Student: The target is a PTS EIIA type-2 domain-containing protein from Comamonadaceae.

Target sequence: MRRFFYGVFTSGALKCSLSSGCDVFALDTLFLLDYTLDLRLDLSLRTWDELLDAVDACILDERRLGRGEVADRLRTRHRRQSPALGGGVALMNVEIRHLRRSRLLYLRTRAPVPMGSLQEAADIFVQLAAYPVSLRDRSLLEYLRNQLPQRPFLQELRACTSSATVQAMIERRLAPLGSGWLEPH

Starting minibinder: SIEELLKKLAKENKKFQDSFFKRMEKKYEKSKDEDEFNKDFSKDFKVFIKVLEEMHDIREKLLELLRRERR

Predicted starting complex, target first:
Amino acid sequence: MRRFFYGVFTSGALKCSLSSGCDVFALDTLFLLDYTLDLRLDLSLRTWDELLDAVDACILDERRLGRGEVADRLRTRHRRQSPALGGGVALMNVEIRHLRRSRLLYLRTRAPVPMGSLQEAADIFVQLAAYPVSLRDRSLLEYLRNQLPQRPFLQELRACTSSATVQAMIERRLAPLGSGWLEPH
Amino acid sequence: SIEELLKKLAKENKKFQDSFFKRMEKKYEKSKDEDEFNKDFSKDFKVFIKVLEEMHDIREKLLELLRRERR
């Protein structure tokens, strides 16, 4: 029997500041899902193992996780189930027991990375779900599986060259999944 | 007012999402195997997400109108 988390707390309205402009509604979508979004662009990765190591490096600030733990969990998770979605995009996912906060990672590589079964990807999304996994985590994963292989989405994403524009594009695509809406200021 | 419409839409969005996840929780608790549940969840989620996308589109239009009103 699995436990559900209810009432994910967000502070979206409180994160608006004059220095960042007033785009609070777009920026708070991932916070309402209780996820952080981490981006790594222009990566020089050539192999599956290098990709997994790069993902592991994204979470070096998690003191409760051992080095290589996330990489090993992803390797096991996707041994029997390829992460490739077609069109040069991949989606990896795994539950991590000692992860403090769930994370969505987007890695873009300079050259496609092999994914097995003659598939490859240069746009890699990784969902790292904090234990216990909730129905909202499953909703995000299901939505990503649906949206990521769509050609118009990929064309728009690949046209974005800065971290800021990539972040805004991803957050805009995920906005419908937000659990609450901020009051206008 | 536009602000009243945004508040009403937010309330309806919350009710809609809470209802969906409450139904899915009941199905998960009654499910005898995970594959059966995952099949049901994926089917219902397709309808759910379409409605959420429509609500989001309406919200974005209302926010744009509000920005113009406060200009």

Tutor: Every structure and binding outcome here is computed, with none measured.

Student: The first trial is R59L. The binder's Arg59, on its second helix, rests against the target's Phe25 and Trp181. What happens?

Tutor: Predicted affinity falls, so the starting design remains the running best. Leu59 yields no reliable pose. Arginine's reach and charge may suit those aromatic rings better.

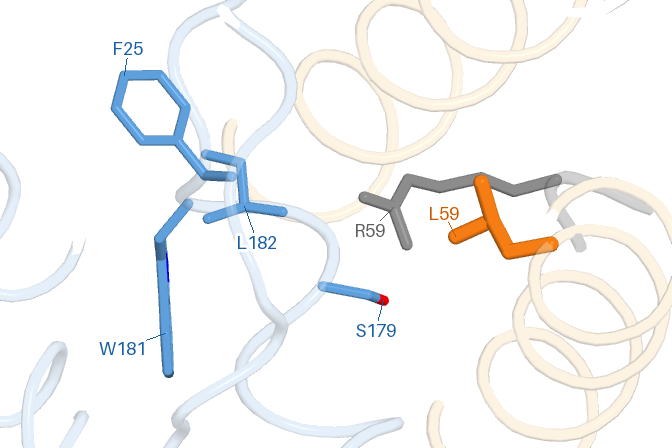
R59L near the target's Phe25 and Trp181, with the old side chain gray, the new one orange and target residues blue. The close-ups each come from a single predicted structure, whose polar contacts are dashed; a bond that most other predictions lack is treated as absent in the text.

Student: What about A10Q, on the first helix, where alanine touches the target's Trp181?

Tutor: Computed binding goes up, making this the running best. Gln10 lies against the target's Gly180, Trp181 and Pro184 and hydrogen-bonds to the Leu182 backbone. The binder shifts, its Asn13 meeting Gly180 and its Phe41 leaving Leu135. The longer, polar side chain probably reaches partners that alanine cannot.

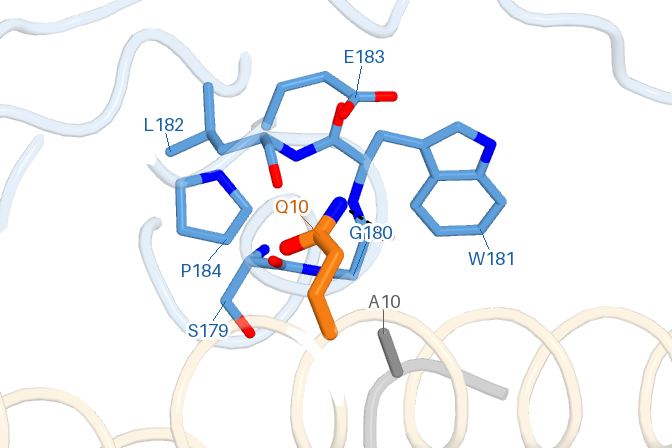
A10Q beside target residues Ser179 through Pro184.

Student: E53K changes a glutamate that hydrogen-bonds to the target's Tyr143 and contacts Pro176. How does it fare?

Tutor: Predicted affinity falls sharply, and no dependable pose emerges. Lysine cannot accept a hydrogen bond from the tyrosine hydroxyl, which may explain the loss.

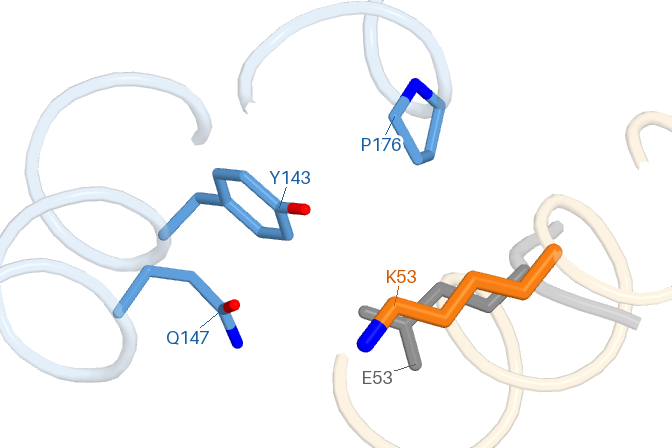
E53K with the target's Tyr143, Gln147 and Pro176.

Student: And S42F? That serine hydrogen-bonds to the target's Glu142.

Tutor: Computed binding goes far down, with the binder's placement uncertain. Phenylalanine removes the hydroxyl and probably crowds the glutamate.

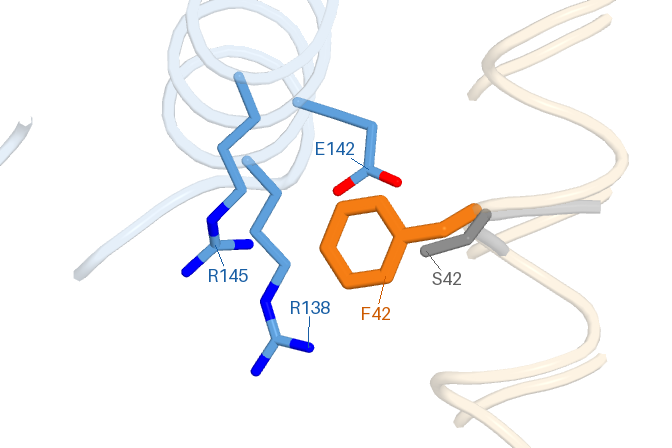
S42F, overlaid on the earlier pose, near the target's Arg138, Glu142 and Arg145.

Student: E29A alters a first-helix glutamate with no steady target contact. What follows?

Tutor: Predicted affinity is essentially unchanged, and the running best keeps Glu29. Alanine makes no lasting contact either, so the position seems to contribute little.

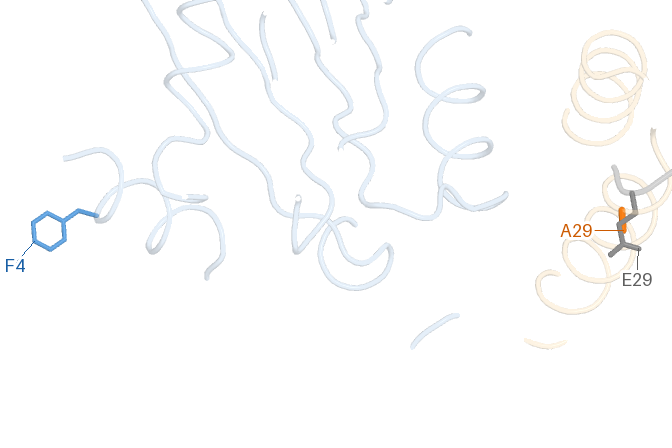
E29A and the target's Phe4.

Student: How about F41A, where the ring sits against the target's Arg138 and Ser139?

Tutor: Computed binding goes down steeply, leaving no trustworthy pose. A methyl group presumably cannot cover the stretch of target helix that the ring does.

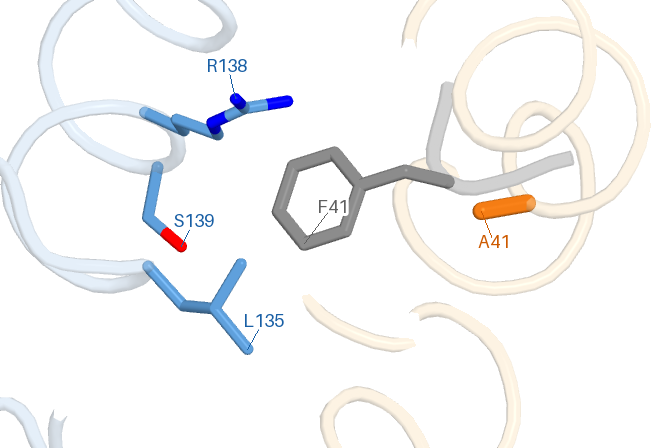
F41A, overlaid on the earlier pose, with the target's Leu135, Arg138 and Ser139.

Student: R70W is near the binder's C-terminus, where arginine has no stable partner on the target. What does it do?

Tutor: Predicted affinity falls. Trp70 only grazes the target's Ser20, the pose shifts, and the binder's Phe41 regains Leu135. These contacts do not explain the decline.

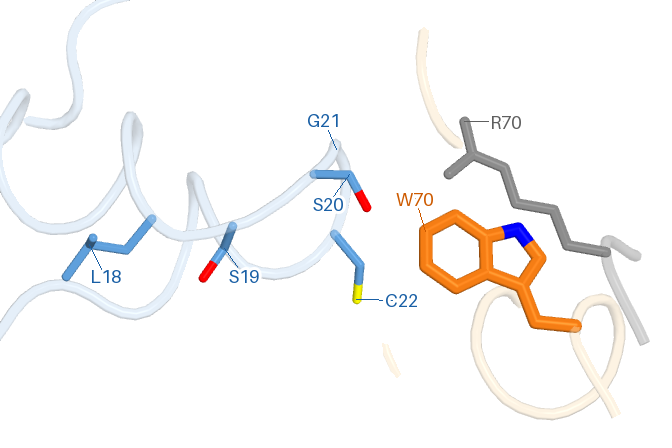
R70W beside target residues Leu18 through Cys22.

Student: In F37T, the original phenylalanine leans on the target's Leu135. What is the result?

Tutor: Computed binding goes down a long way. Thr37 merely brushes the target's Arg138, and in the shifted pose the binder's Gln10 loses its backbone hydrogen bond to Leu182. Threonine is probably too small and polar to cover the leucine.

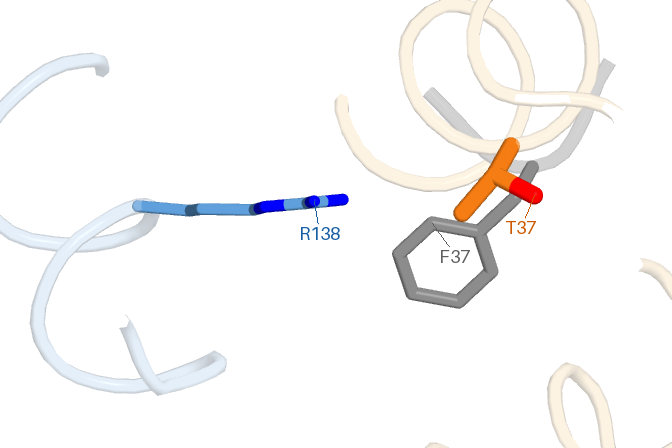
F37T near the target's Arg138, with the old binder overlaid on the new pose.

Student: Q17I and L52V come together. In the running best, Gln17 touches the target's Trp181, and Leu52 touches Pro176 and Leu177. How does the pair do?

Tutor: Predicted affinity falls. Ile17 has no steady contact, and Val52 keeps only Pro176. The binder moves and its Phe41 regains Leu135, but it loses the Gln10 bond to Leu182, the Asn13 contact with Gly180 and the salt bridge from its Asp18 to the target's Arg136. Both new side chains have less reach, though either substitution could be responsible.

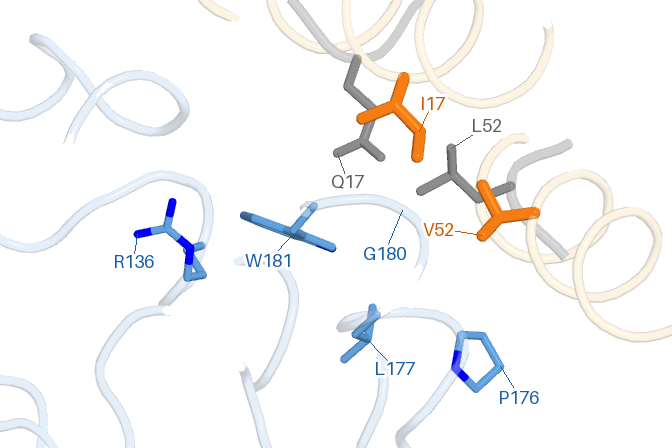
Q17I and L52V with the target's Arg136, Pro176, Leu177, Gly180 and Trp181.

Student: What of H56M? The histidine lies against the target's Pro176.

Tutor: There is a large fall in predicted affinity, and no convincing pose. A flat ring may fit against proline better than a flexible chain does.

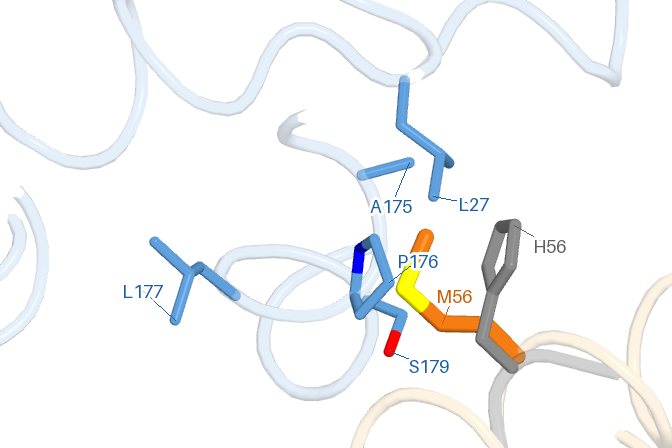
H56M, overlaid on the earlier pose, near the target's Leu27, Ala175 and Pro176.

Student: F45I replaces a ring that contacts the target's Ser139, Glu142 and Tyr143. What comes of it?

Tutor: Computed binding goes down heavily, and the complex cannot be placed with confidence. Isoleucine is also hydrophobic, so the ring's size and shape probably matter.

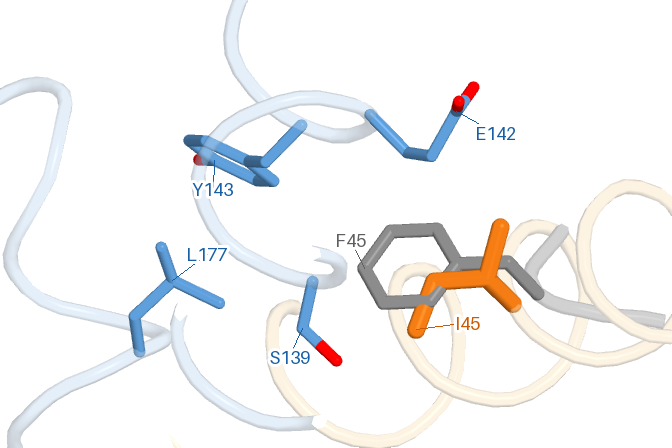
F45I among the target's Ser139, Glu142, Tyr143 and Leu177.

Student: Now H56G with R59Y. His56 contacts the target's Pro176, while Arg59, in the running best, only skims Leu27 and Ser179. What happens?

Tutor: Predicted affinity falls steeply, without a credible pose. Glycine removes the ring beside proline and may loosen the binder's helix, but its effect cannot be separated from tyrosine's.

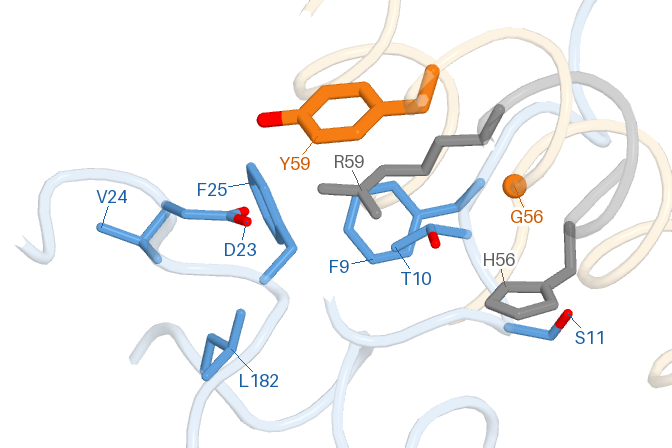
H56G and R59Y with target residues including Val24, Phe25 and Leu182.

Student: Y28Q is paired with E60M. Tyr28 rests on the target's Phe4, and Glu60 has no steady contact. How does that turn out?

Tutor: Predicted affinity rises, and both substitutions enter the running best. Gln28 lightly touches the target's Leu135, while Met60 settles against Val24. The binder's Gln10 gains a hydrogen bond to the Ser179 backbone and its Phe41 recovers Leu135, although its Leu52 leaves Pro176. The new hydrophobic contact may help, but neither substitution can take sole credit.

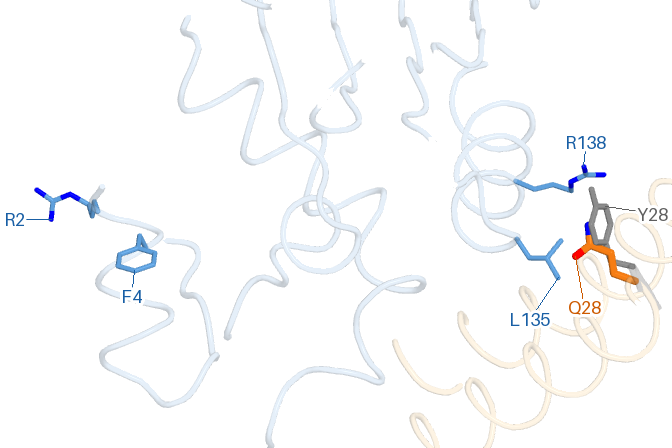
Y28Q with the target's Arg2, Phe4, Leu135 and Arg138.

Student: Then Q28F, changing the glutamine that just reaches the target's Leu135?

Tutor: Computed binding goes down markedly, with no reliable pose. Tyrosine was accommodated here earlier, so bulk alone is an unlikely cause. The site may prefer a polar group, which tyrosine and glutamine both carry, but the contacts do not settle this.

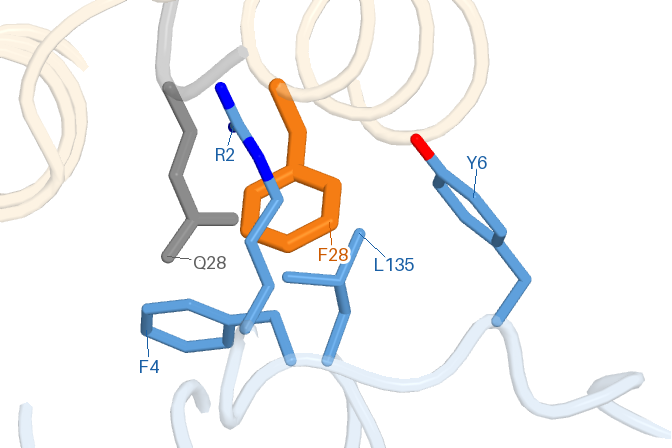
Q28F near the target's Arg2, Phe4, Tyr6 and Leu135.

Student: F21Y alters a first-helix ring lying against the target's Leu135, Arg136 and Ser139. What is the effect?

Tutor: Computed binding goes up, giving a new running best. Tyr21 keeps Leu135 and Arg136 and hydrogen-bonds to Ser139, which the binder's Phe41 now touches too. The binder's Gln10 and Gln17 lose hydrogen bonds to the target's Ser179 and Trp181, respectively. The likely benefit is a polar partner for Ser139 with the ring preserved.

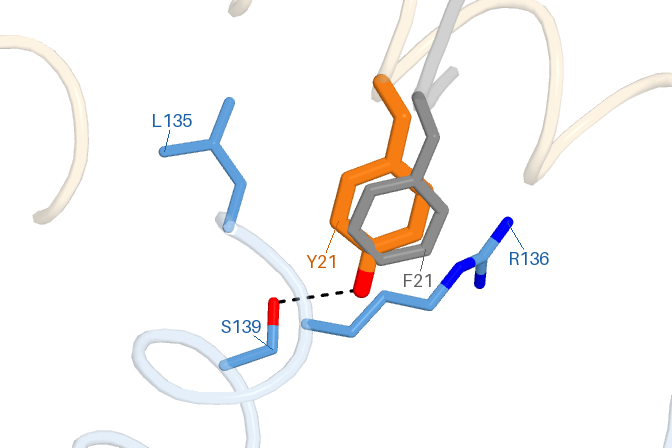
F21Y with the target's Leu135, Arg136 and Ser139.

Student: What about Y21R with F45R? Tyr21 has those contacts, and Phe45 sits on the target's Ser139, Glu142, Tyr143 and Leu177.

Tutor: Predicted affinity falls drastically, and no clear pose is found. Losing both rings and adding positive charge near the target's Arg136 and Arg138 could each hurt, and the substitutions' shares are unknown.

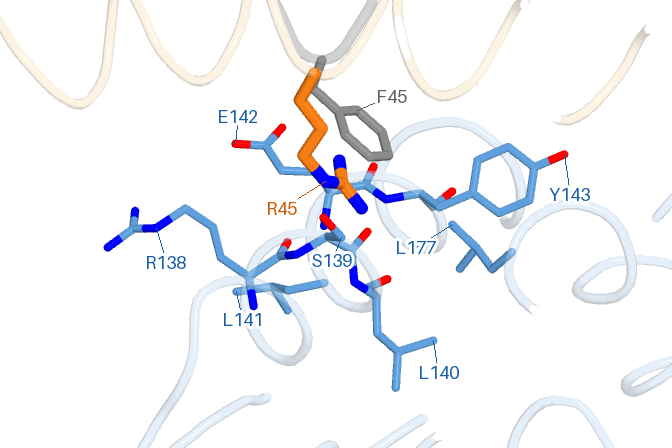
F45R, overlaid on the earlier pose, near the target's Ser139, Glu142, Tyr143 and Leu177.

Student: Which design is best overall?

Tutor: The one carrying A10Q, F21Y, Y28Q and E60M. Its predicted affinity is far above the starting design's, and its modelled interface is confident.

Final sequence: SIEELLKKLQKENKKFQDSFYKRMEKKQEKSKDEDEFNKDFSKDFKVFIKVLEEMHDIRMKLLELLRRERR

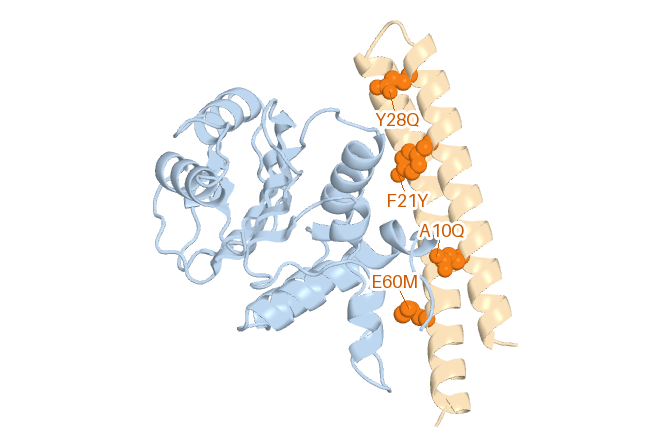
The final complex, with the target pale blue, the binder pale orange and side chains that differ from the start as orange spheres.

Student: What does this target want from a binder?

Tutor: The predictions favor aromatic rings along the target helix spanning Leu135 to Tyr143: the binder's Phe37, Phe41 and Phe45, plus Tyr21 with its hydrogen bond to Ser139. Alongside them, the binder's small, polar Ser42 suits the target's Glu142, its acidic Glu53 suits Tyr143, and its His56 ring suits Pro176. The binder's Gln10 supplies polar reach, ending up against the target's Leu182 and hydrogen-bonded to Glu183. Gln28 and Met60 are supported as a pair, and Arg59 is preferred to leucine.

The predictions disfavor shrinking those rings, adding bulk at binder position 42, reversing the charge at 53, and placing phenylalanine at 28 or tryptophan at 70.